Biochemist: The target is a TetR/AcrR family transcriptional regulator from Actinomycetes: MAGGRPRAFDSDEALDRALEMFWRQGYEGTGIADLAKAMGINPPSLYNAFGNKQVLFQKVLDHYADGPARYIREAFEQPTARAAIEQLLHGAADATTHPDHPRGCLTVQGGLACAPASAGARDELATRRAAGETALRARLEQARVEGELPDDADPDGLARYFSTIYQGLAVQAAGGASREQLHKVVDFAMCVWPSQTSI

The starting nanobody is: QVQLVESGGGLVQPGGSLRLSCAASGFLLKFYGMNWVRQPPGKGLEWVSGISSGGDRKTYADSVEGRFTIIRDNDKKMVYLQMTSLKTEDTAVYYCARYVNPLNLERIKHEGQGTQVTVSS

Predicted structure:
């Protein structure tokens, strides 16, 4: 707990400006000089506060999760797994096509392939994407235990499926797909939800 | 630093209307969902309304749905609460806030001083 309060470059506004750059350009596409300029600080101050670009990127990823991507955590607060996944995927269609935001999702647009020097950032992004799938799997397993899903449902397969859809929405949005087109994808995706067999 | 400045409250008769304003600074409003919460006299905070970062999803407490409208203007860094058909039970200090979990209101933090709305004959 250093004796401190926020410094200007630790402010939400500085982190929001760094977030926008990484989200539009990816980790490798974003240079330190441009980051410092966007954040309103000089490069020595950026280095003193964060040490290096990867540490700044980790803070930006946390900031993204608590800000523009907060809808993801909020979706898991729904009382049923079906409602949580519906809210998650429709929320993603909105968030990845938001006119005031970079298109797509930072955990996808931040980087999938990279030069060896950027492997730490790529691995961090992959870890965060995998954590999302793990959270989905856990919620779906709970739904099966609670009887929301049939005993023969496949939480592992469903978690992989919905994670694939989520990440695909981000890719499609970055490629120019409209919000309306992505909501239709979500409607199709929800058709796989196991239904009770009726007679 | 993050500042949220609420205004537009006042004394109004039942059935009247008011429009509350929230001026935001110290963060890029466009990246955040925003909320109105209120504190009635002698009571704790209760959530009133929320709006997504793009303005395309709006939610309301049952007690205000159909009477209140939440609005945002990201370019002007403003959030509004248009209140109509006001009732005496709407009397409260109103705050805007970035982070609200409707399922756990004990963790609501507000940055501003709020604006007093009093609905009285």
């Amino acid at each position: 707990m250093a004796g401190g309060r926020p410094r200007a470059f630790d402010s939400d506004e500085a982190l929001d400006r760094a977030l926008e750059m990484f989200w539009r350009q990816g980790y490798e596409g974003t240079g330190i000089a441009d980051l410092a300029k966007a954040m309103g600080i000089n490069p020595p101050s950026l280095y003193n506060a964060f040490g290096n670009k990867q540490v700044l990127f980790q803070k930006v990823l946390d900031h993204y999760a608590d800000g523009p991507a907060r809808y993801i955590r909020e979706a898991f607060e729904q009382p049923t797994a079906r409602a949580a996944i519906e809210q998650l995927l429709h929320g993603a269609a909105d968030a990845t096509t938001h006119p005031d935001h970079p298109r797509g999702c930072l955990t996808v647009q931040g980087g999938l392939a990279c030069a060896p020097a950027s492997a730490g950032a790529r691995d961090e992004l992959a870890t965060r994407r995998a954590a999302g799938e793990t959270a989905l799997r856990a919620r779906l397993e709970q739904a099966r235990v609670e009887g929301e899903l049939p005993d023969d449902a496949d939480p592992d397969g469903l978690a992989r499926y919905f994670s694939t859809i989520y990440q695909g929405l981000a890719v499609q949005a970055a490629g120019g797909a409209s919000r309306e087109q992505l909501h239709k994808v979500v409607d199709f995706a929800m058709c796989v939800w196991p239904s009770q067999t009726s007679i | 630093q993050v500042q949220l400045v609420e205004s537009g409250g006042g004394l109004v008769q039942p059935g009247g209307s008011l429009r509350l304003s929230c001026a935001a600074s110290g963060f890029l409003l466009k990246f955040y969902g925003m909320n109105w919460v209120r504190q009635p006299p002698g009571k704790g905070l209760e959530w009133v309304s929320g709006i997504s970062s793009g303005g395309d999803r709006k939610t309301y407490a049952d007690s205000v749905e159909g009477r209140f409208t939440i609005i945002r203007d990201n370019d002007k860094k403003m959030v509004y609460l248009q209140m109509t058909s006001l009732k005496t039970e709407d009397t409260a200090v109103y705050y805007c806030a970035r982070y609200v979990n409707p399922l756990n209101l004990e963790r609501i933090k507000h940055e501003g001083q709020g604006t007093q709305v009093t609905v009285s004959s």

Structural biologist: All structures, and all gains or losses in binding, are computed rather than measured.

Biochemist: Numbering each chain sequentially, the first trial is L28N in the binder. Weaker or stronger?

Structural biologist: Much weaker, by prediction. Leu28 lies against target Asp16 and Arg17, and its backbone hydrogen-bonds to Asp16. With asparagine, no reliable complex emerges, which suggests that a polar amide cannot replace leucine's packing.

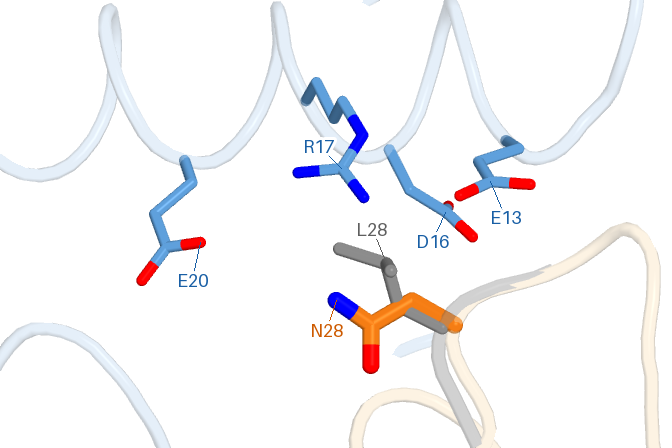
L28N, with the old side chain gray, the new one orange, and target Glu13, Asp16, Arg17 and Glu20 blue. Here and below, any dashes link polar atoms that lie close in one sampled model; the discussion ignores those that don't recur across predictions.

Biochemist: Is Y32F likely to make the binder stickier?

Structural biologist: No, it is predicted to be far less sticky. Tyr32 hydrogen-bonds to target Asp16 and His63 and rests against Asp16 and Gly67. Phenylalanine lacks only the hydroxyl, yet the binder's placement becomes uncertain, so those bonds probably matter greatly.

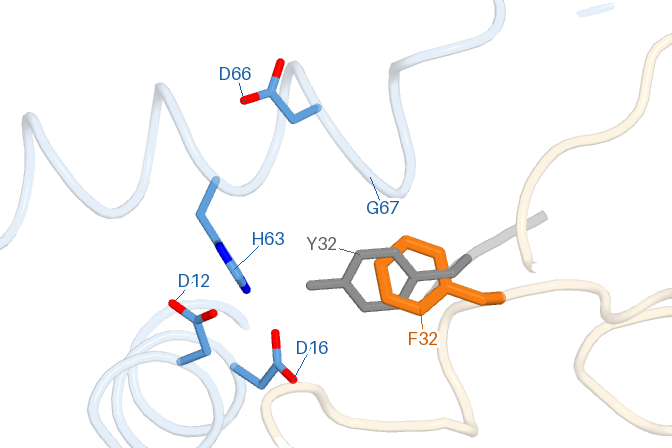
Y32F beside target Asp16, His63 and Gly67.

Biochemist: If F27Y and D56H were the only changes, would binding stay the same?

Structural biologist: No, computed binding falls sharply. Phe27 grazes target Asp12, Glu13 and Asp16, while binder Asp56 forms a salt bridge with target Arg179 near the like-charged Asp94. The variant has no dependable pose, and I cannot separate the substitutions' effects.

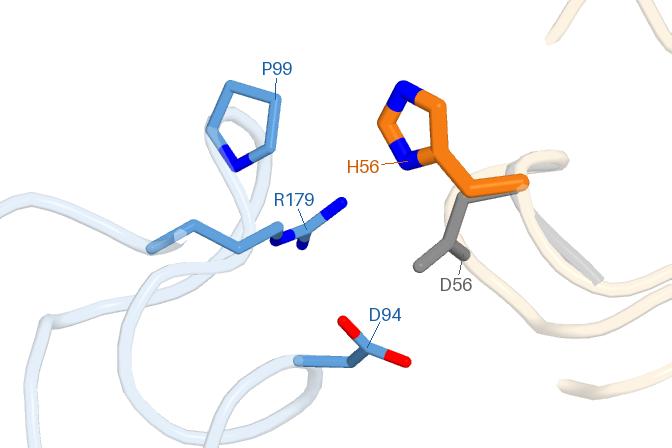
D56H near target Asp94, Pro99 and Arg179.

Biochemist: I'm curious whether G55W leaves the target bound more firmly.

Structural biologist: Yes, more firmly in the model. Gly55 has no lasting contact, whereas tryptophan hydrogen-bonds to the backbone of target Asp94 and packs against Asp94, His98, Pro99 and Arg179. The broad indole plausibly covers unused surface. Binder Asp56 loses both its salt bridge and its unfavorable approach to target Asp94. This becomes the reference, the design that subsequent substitutions build on and are judged against.

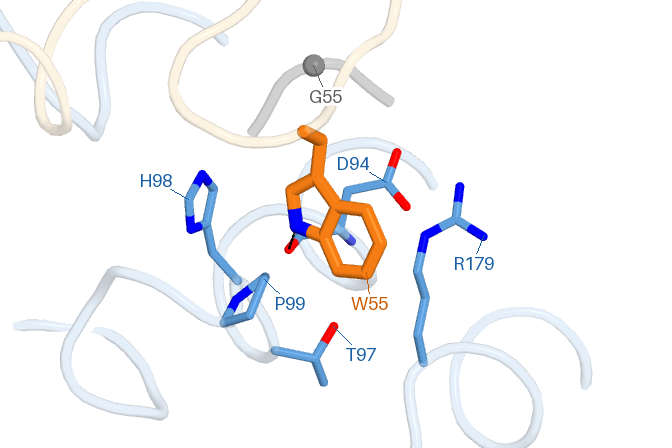
G55W with target Asp94, His98, Pro99 and Arg179.

Biochemist: Would one expect G54S to bind less well than that reference?

Structural biologist: No, better binding is predicted. Glycine only brushes target His98, while serine settles against His98 and Asp94, perhaps filling a small gap. Binder Tyr32 also gains contact with target Gly67, and binder Lys30 is no longer near the target's positive Arg24. G54S joins the reference.

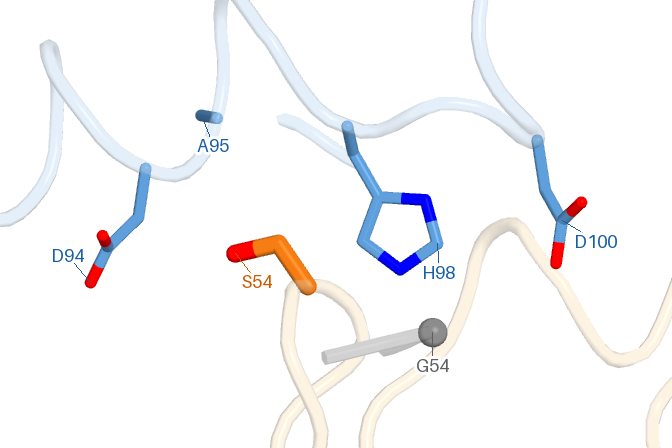
G54S near target Asp94 and His98.

Biochemist: Would you expect G26R with Y32L to destabilize the complex?

Structural biologist: Yes, severe destabilization is predicted. Gly26 shares a backbone hydrogen bond with target Glu13, and leucine cannot reproduce Tyr32's bonds to target Asp16 and His63. No convincing arrangement is found, and either substitution could contribute.

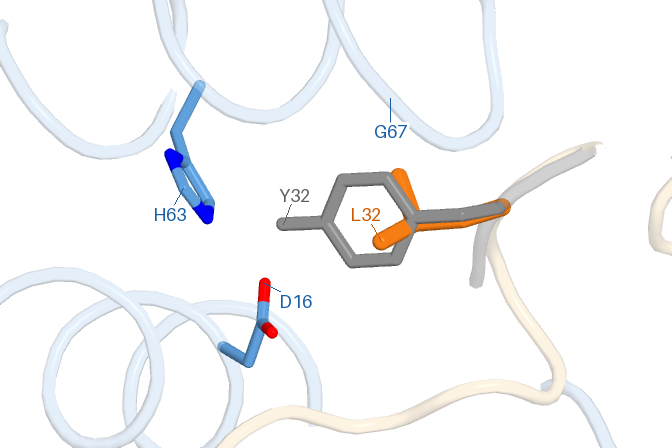
Y32L beside target Asp16, His63 and Gly67.

Biochemist: Weaker or stronger with S53Y and R57L?

Structural biologist: Predicted to be far weaker. Ser53 skims target Pro68, His98 and His101; tyrosine packs against Pro68 and His101 and hydrogen-bonds to Pro68's backbone. Binder Arg57 has no steady partner, and leucine there hardly reaches target Asp94 and Arg179. Binder Lys30 loses its packing against target Asp100, but the contacts don't explain so large a drop.

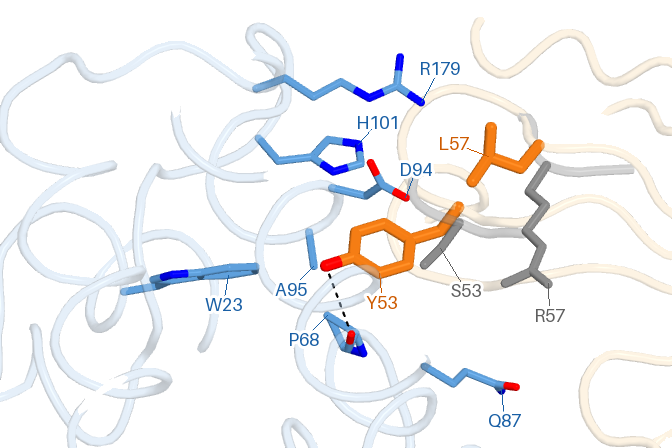
S53Y and R57L with target Pro68, Asp94, His101 and Arg179.

Biochemist: Is S53I likely to make it stickier?

Structural biologist: No, predicted binding is about unchanged. Isoleucine turns serine's light touch into packing against target Pro68 and a backbone hydrogen bond to His98. Meanwhile binder Tyr32, Ser54 and Trp55 lose contacts with target Gly67, Asp94 and His98, respectively, the last a backbone hydrogen bond. Gains and losses may cancel, and the reference keeps serine.

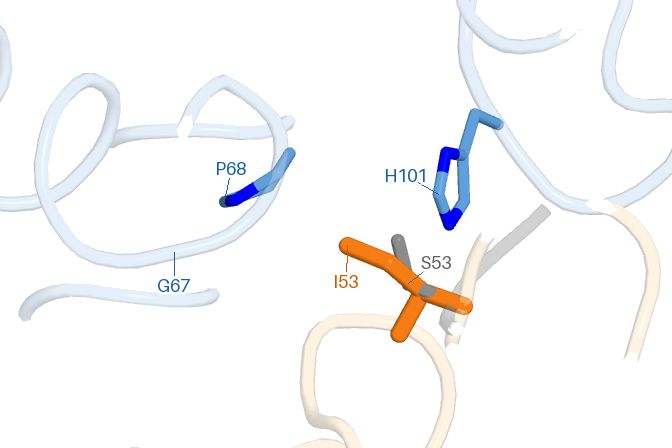
S53I near target Gly67, Pro68 and His101.

Biochemist: With L28E as the only difference, would binding remain the same?

Structural biologist: No, it is expected to decrease greatly. Leucine's packing against target Asp16 and Arg17 gives way to an uncertain pose. A carboxylate probably suits this largely acidic stretch of helix poorly.

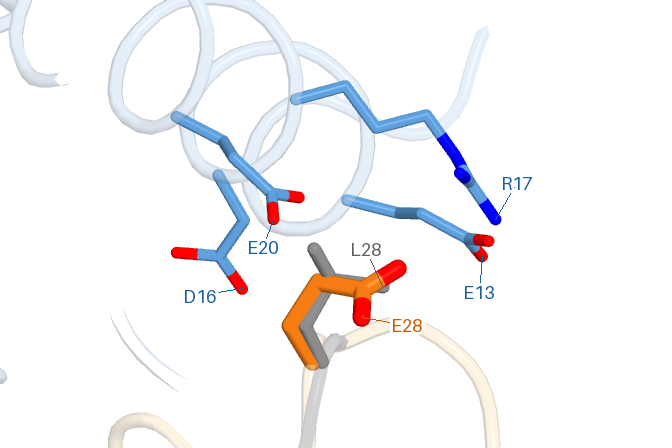
L28E among target Glu13, Asp16, Arg17 and Glu20.

Biochemist: Does L28I leave the target more firmly bound?

Structural biologist: No, much less firmly, as modelled. Isoleucine retains leucine's contacts with target Asp16 and Arg17. However, binder Phe31 loses target Leu19 and binder Lys30 approaches target Arg24, although binder Ser53 gains a backbone hydrogen bond to target His101. These shifts hardly explain the size of the loss; I infer that leucine's shape matters as well as its hydrophobicity.

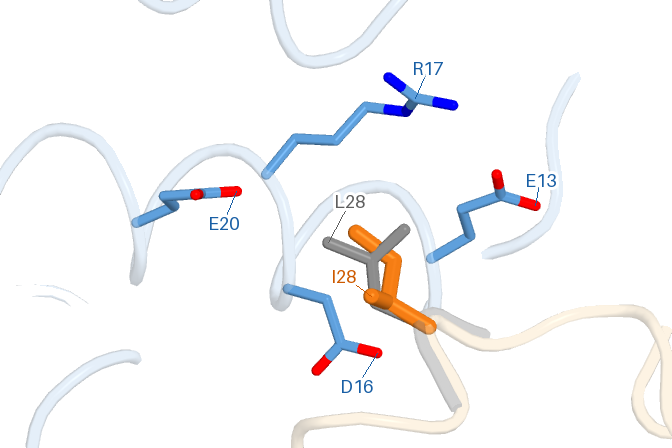
L28I beside target Asp16 and Arg17.

Biochemist: Is the reversal W55G expected to bind less well than the reference?

Structural biologist: Yes, far weaker binding is predicted. Glycine gives up tryptophan's hydrogen bonds and its packing across target Asp94, Thr97, His98, Pro99 and Arg179. Binder Ser54 also loses target Asp94. Binder Asp56 regains its bridge to target Arg179, along with the repulsion from Asp94, apparently a poor exchange.

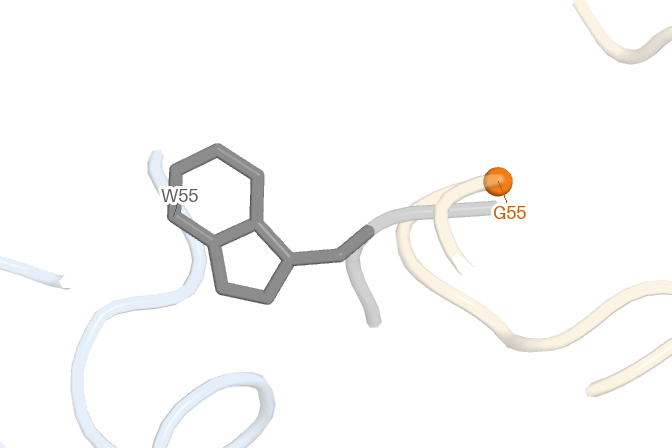
W55G on the binder.

Biochemist: Would you expect S53R with P102Y to destabilize the complex?

Structural biologist: Yes, the prediction is a much less stable complex. Unlike serine, Arg53 packs against target Pro68, Ala95 and His101 and hydrogen-bonds to Pro68, His98 and His101. Binder position 102 has no steady contact either way, and binder Lys30 nears target Arg24. The contacts leave the loss largely unexplained, and neither substitution is isolated.

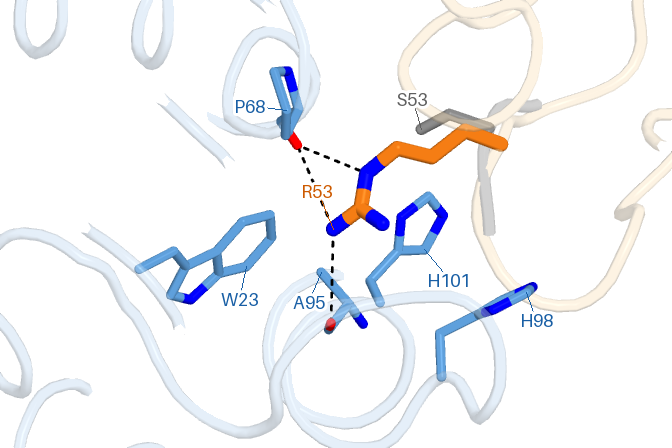
S53R with target Pro68, Ala95, His98 and His101.

Biochemist: Weaker or stronger with Y32L alone?

Structural biologist: Far weaker in the prediction, with no trustworthy pose. Leucine has neither tyrosine's ring nor its hydroxyl for target Asp16 and His63. This substitution is therefore damaging even without G26R.

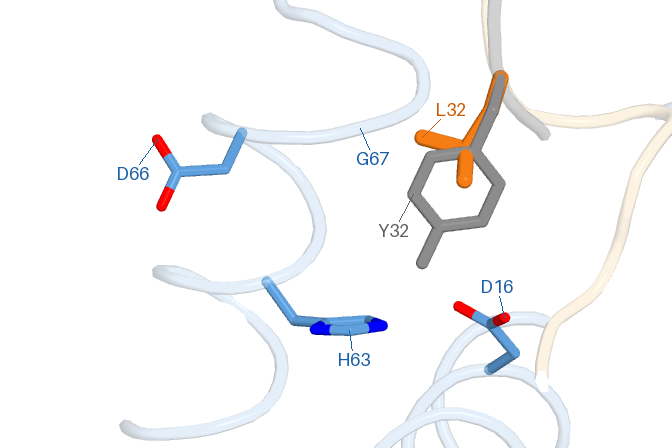
Y32L near target Asp16, His63, Asp66 and Gly67.

Biochemist: Are Y32H and R98Y together likely to make it stickier?

Structural biologist: No, I expect it to be less sticky. His32 keeps the bond and packing with target Asp16 but loses His63 and Gly67. Tyr98 replaces arginine's salt bridge to target Asp12 with a hydrogen bond and packing, while binder Lys109 picks up a bridge to that aspartate. Retaining polar partners may soften the loss.

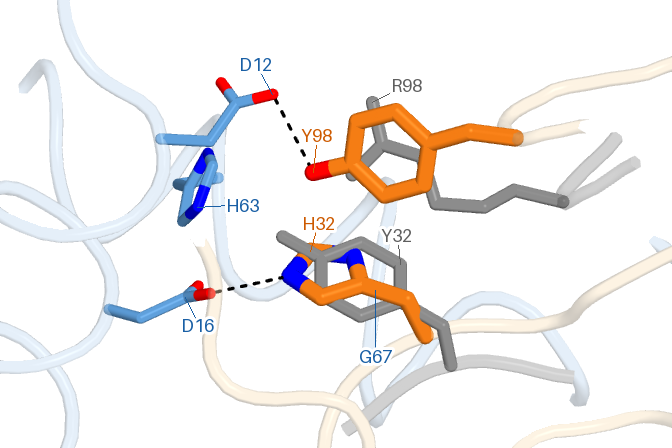
Y32H and R98Y with target Asp12, Asp16, His63 and Gly67.

Biochemist: I wonder whether P102R with K109T holds the target more firmly.

Structural biologist: Yes, firmer binding is predicted, and both enter the reference. Neither position touches the target consistently before or after, and binder Lys30 and Ser54 lose packing against target Asp100 and Asp94, respectively. The contacts don't explain the gain, and neither substitution can take sole credit.

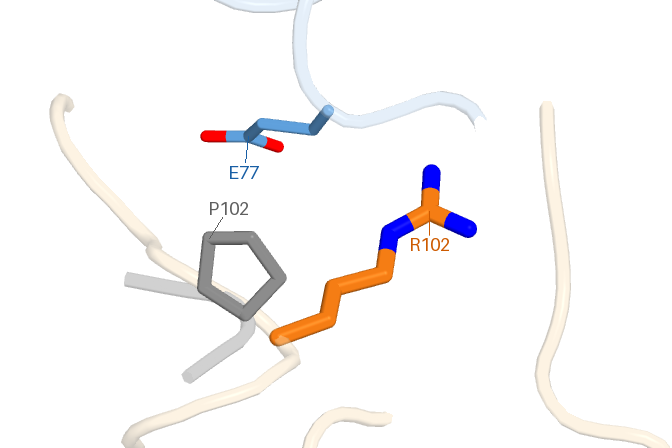
P102R and target Glu77.

Biochemist: Is W55G with N101S expected to bind less well than this reference?

Structural biologist: Yes, weaker binding is predicted. Binder position 101 only grazes target Glu77 with either residue, while tryptophan's contacts disappear again. Binder Ser53 and Ser54 gain backbone hydrogen bonds to target His98, apparently too little compensation. The earlier reversal points to W55G as the likelier cause.

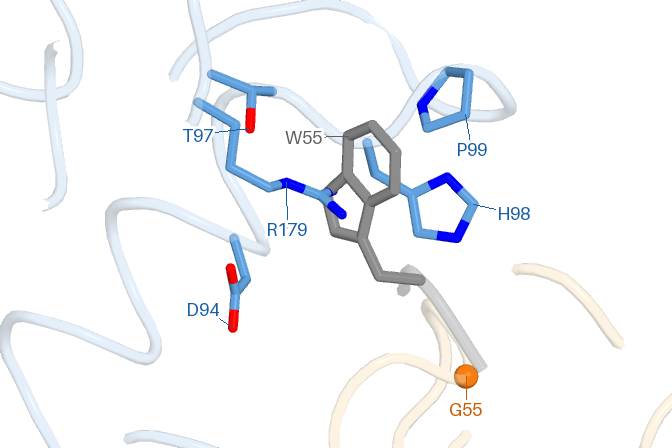
W55G near target Asp94, Thr97, His98, Pro99 and Arg179.

Biochemist: Would you expect F31S with R57S to destabilize the complex?

Structural biologist: Yes, severely, according to the model, which finds no credible pose. Phe31 nestles among target Asp16, Leu19, Glu20, Trp23, Pro68 and His101, and in this reference binder Arg57 forms a salt bridge with target Asp94. Serines supply neither the bulk nor the charge, so both losses may count.

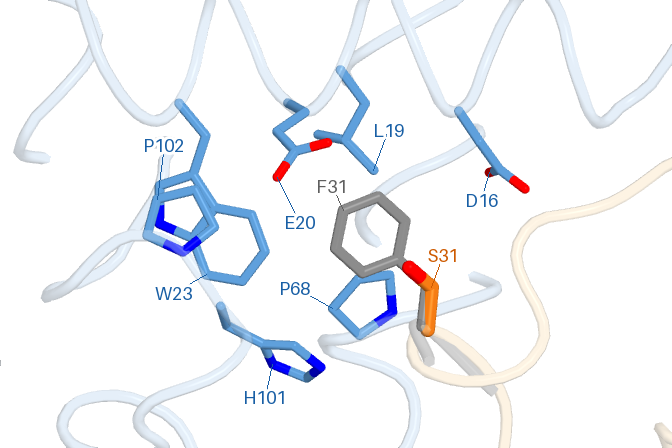
F31S among target Leu19, Trp23, Pro68 and His101.

Biochemist: Weaker or stronger with F27W?

Structural biologist: Much weaker, by prediction, with no settled placement. Phe27 only brushes target Asp12, Glu13 and Asp16, so direct contacts explain little. It may instead support the shape of its own loop.

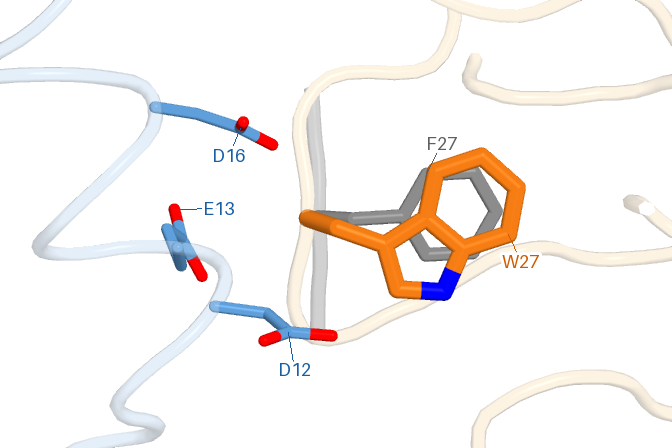
F27W beside target Asp12, Glu13 and Asp16.

Biochemist: Which design is best overall?

Structural biologist: The one carrying G54S, G55W, P102R and K109T, which has a confidently modelled interface and is predicted to bind far better than the start: QVQLVESGGGLVQPGGSLRLSCAASGFLLKFYGMNWVRQPPGKGLEWVSGISSSWDRKTYADSVEGRFTIIRDNDKKMVYLQMTSLKTEDTAVYYCARYVNRLNLERITHEGQGTQVTVSS

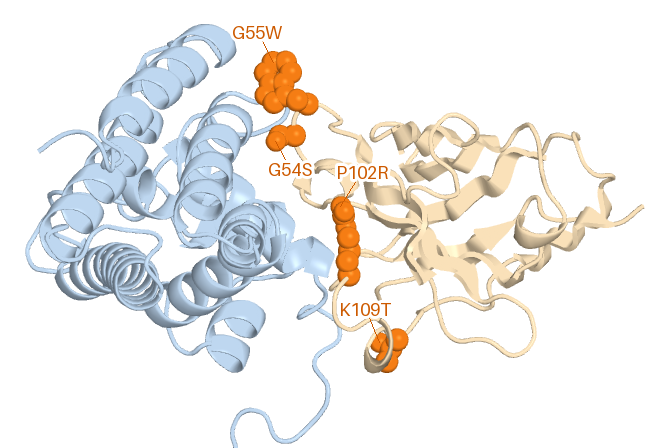
The final complex, with the target pale blue, the binder pale orange and the substituted side chains as orange spheres.

Biochemist: What does this target want from a binder?

Structural biologist: Along the target's acidic helix, the predictions favor binder Leu28 against Asp16 and Arg17, an aromatic Phe31 against Leu19 and Trp23, and Tyr32 with its hydroxyl reaching Asp16 and His63. The binder's positive Lys30 and Arg98 pair with target Glu20 and Asp12. Around target Asp94 to Pro99, they favor a broad Trp55 beside a small Ser54, with binder Arg57 offering a countercharge. Binder Arg102 and Thr109 are favored as a pair, for unclear reasons.

They argue against removing Trp55 and against even conservative substitutions at binder positions 27, 28 and 32. Position 53 tolerates isoleucine, but the paired substitutions placing tyrosine or arginine there fare badly despite added contacts, so a busier interface is no guarantee of better predicted binding.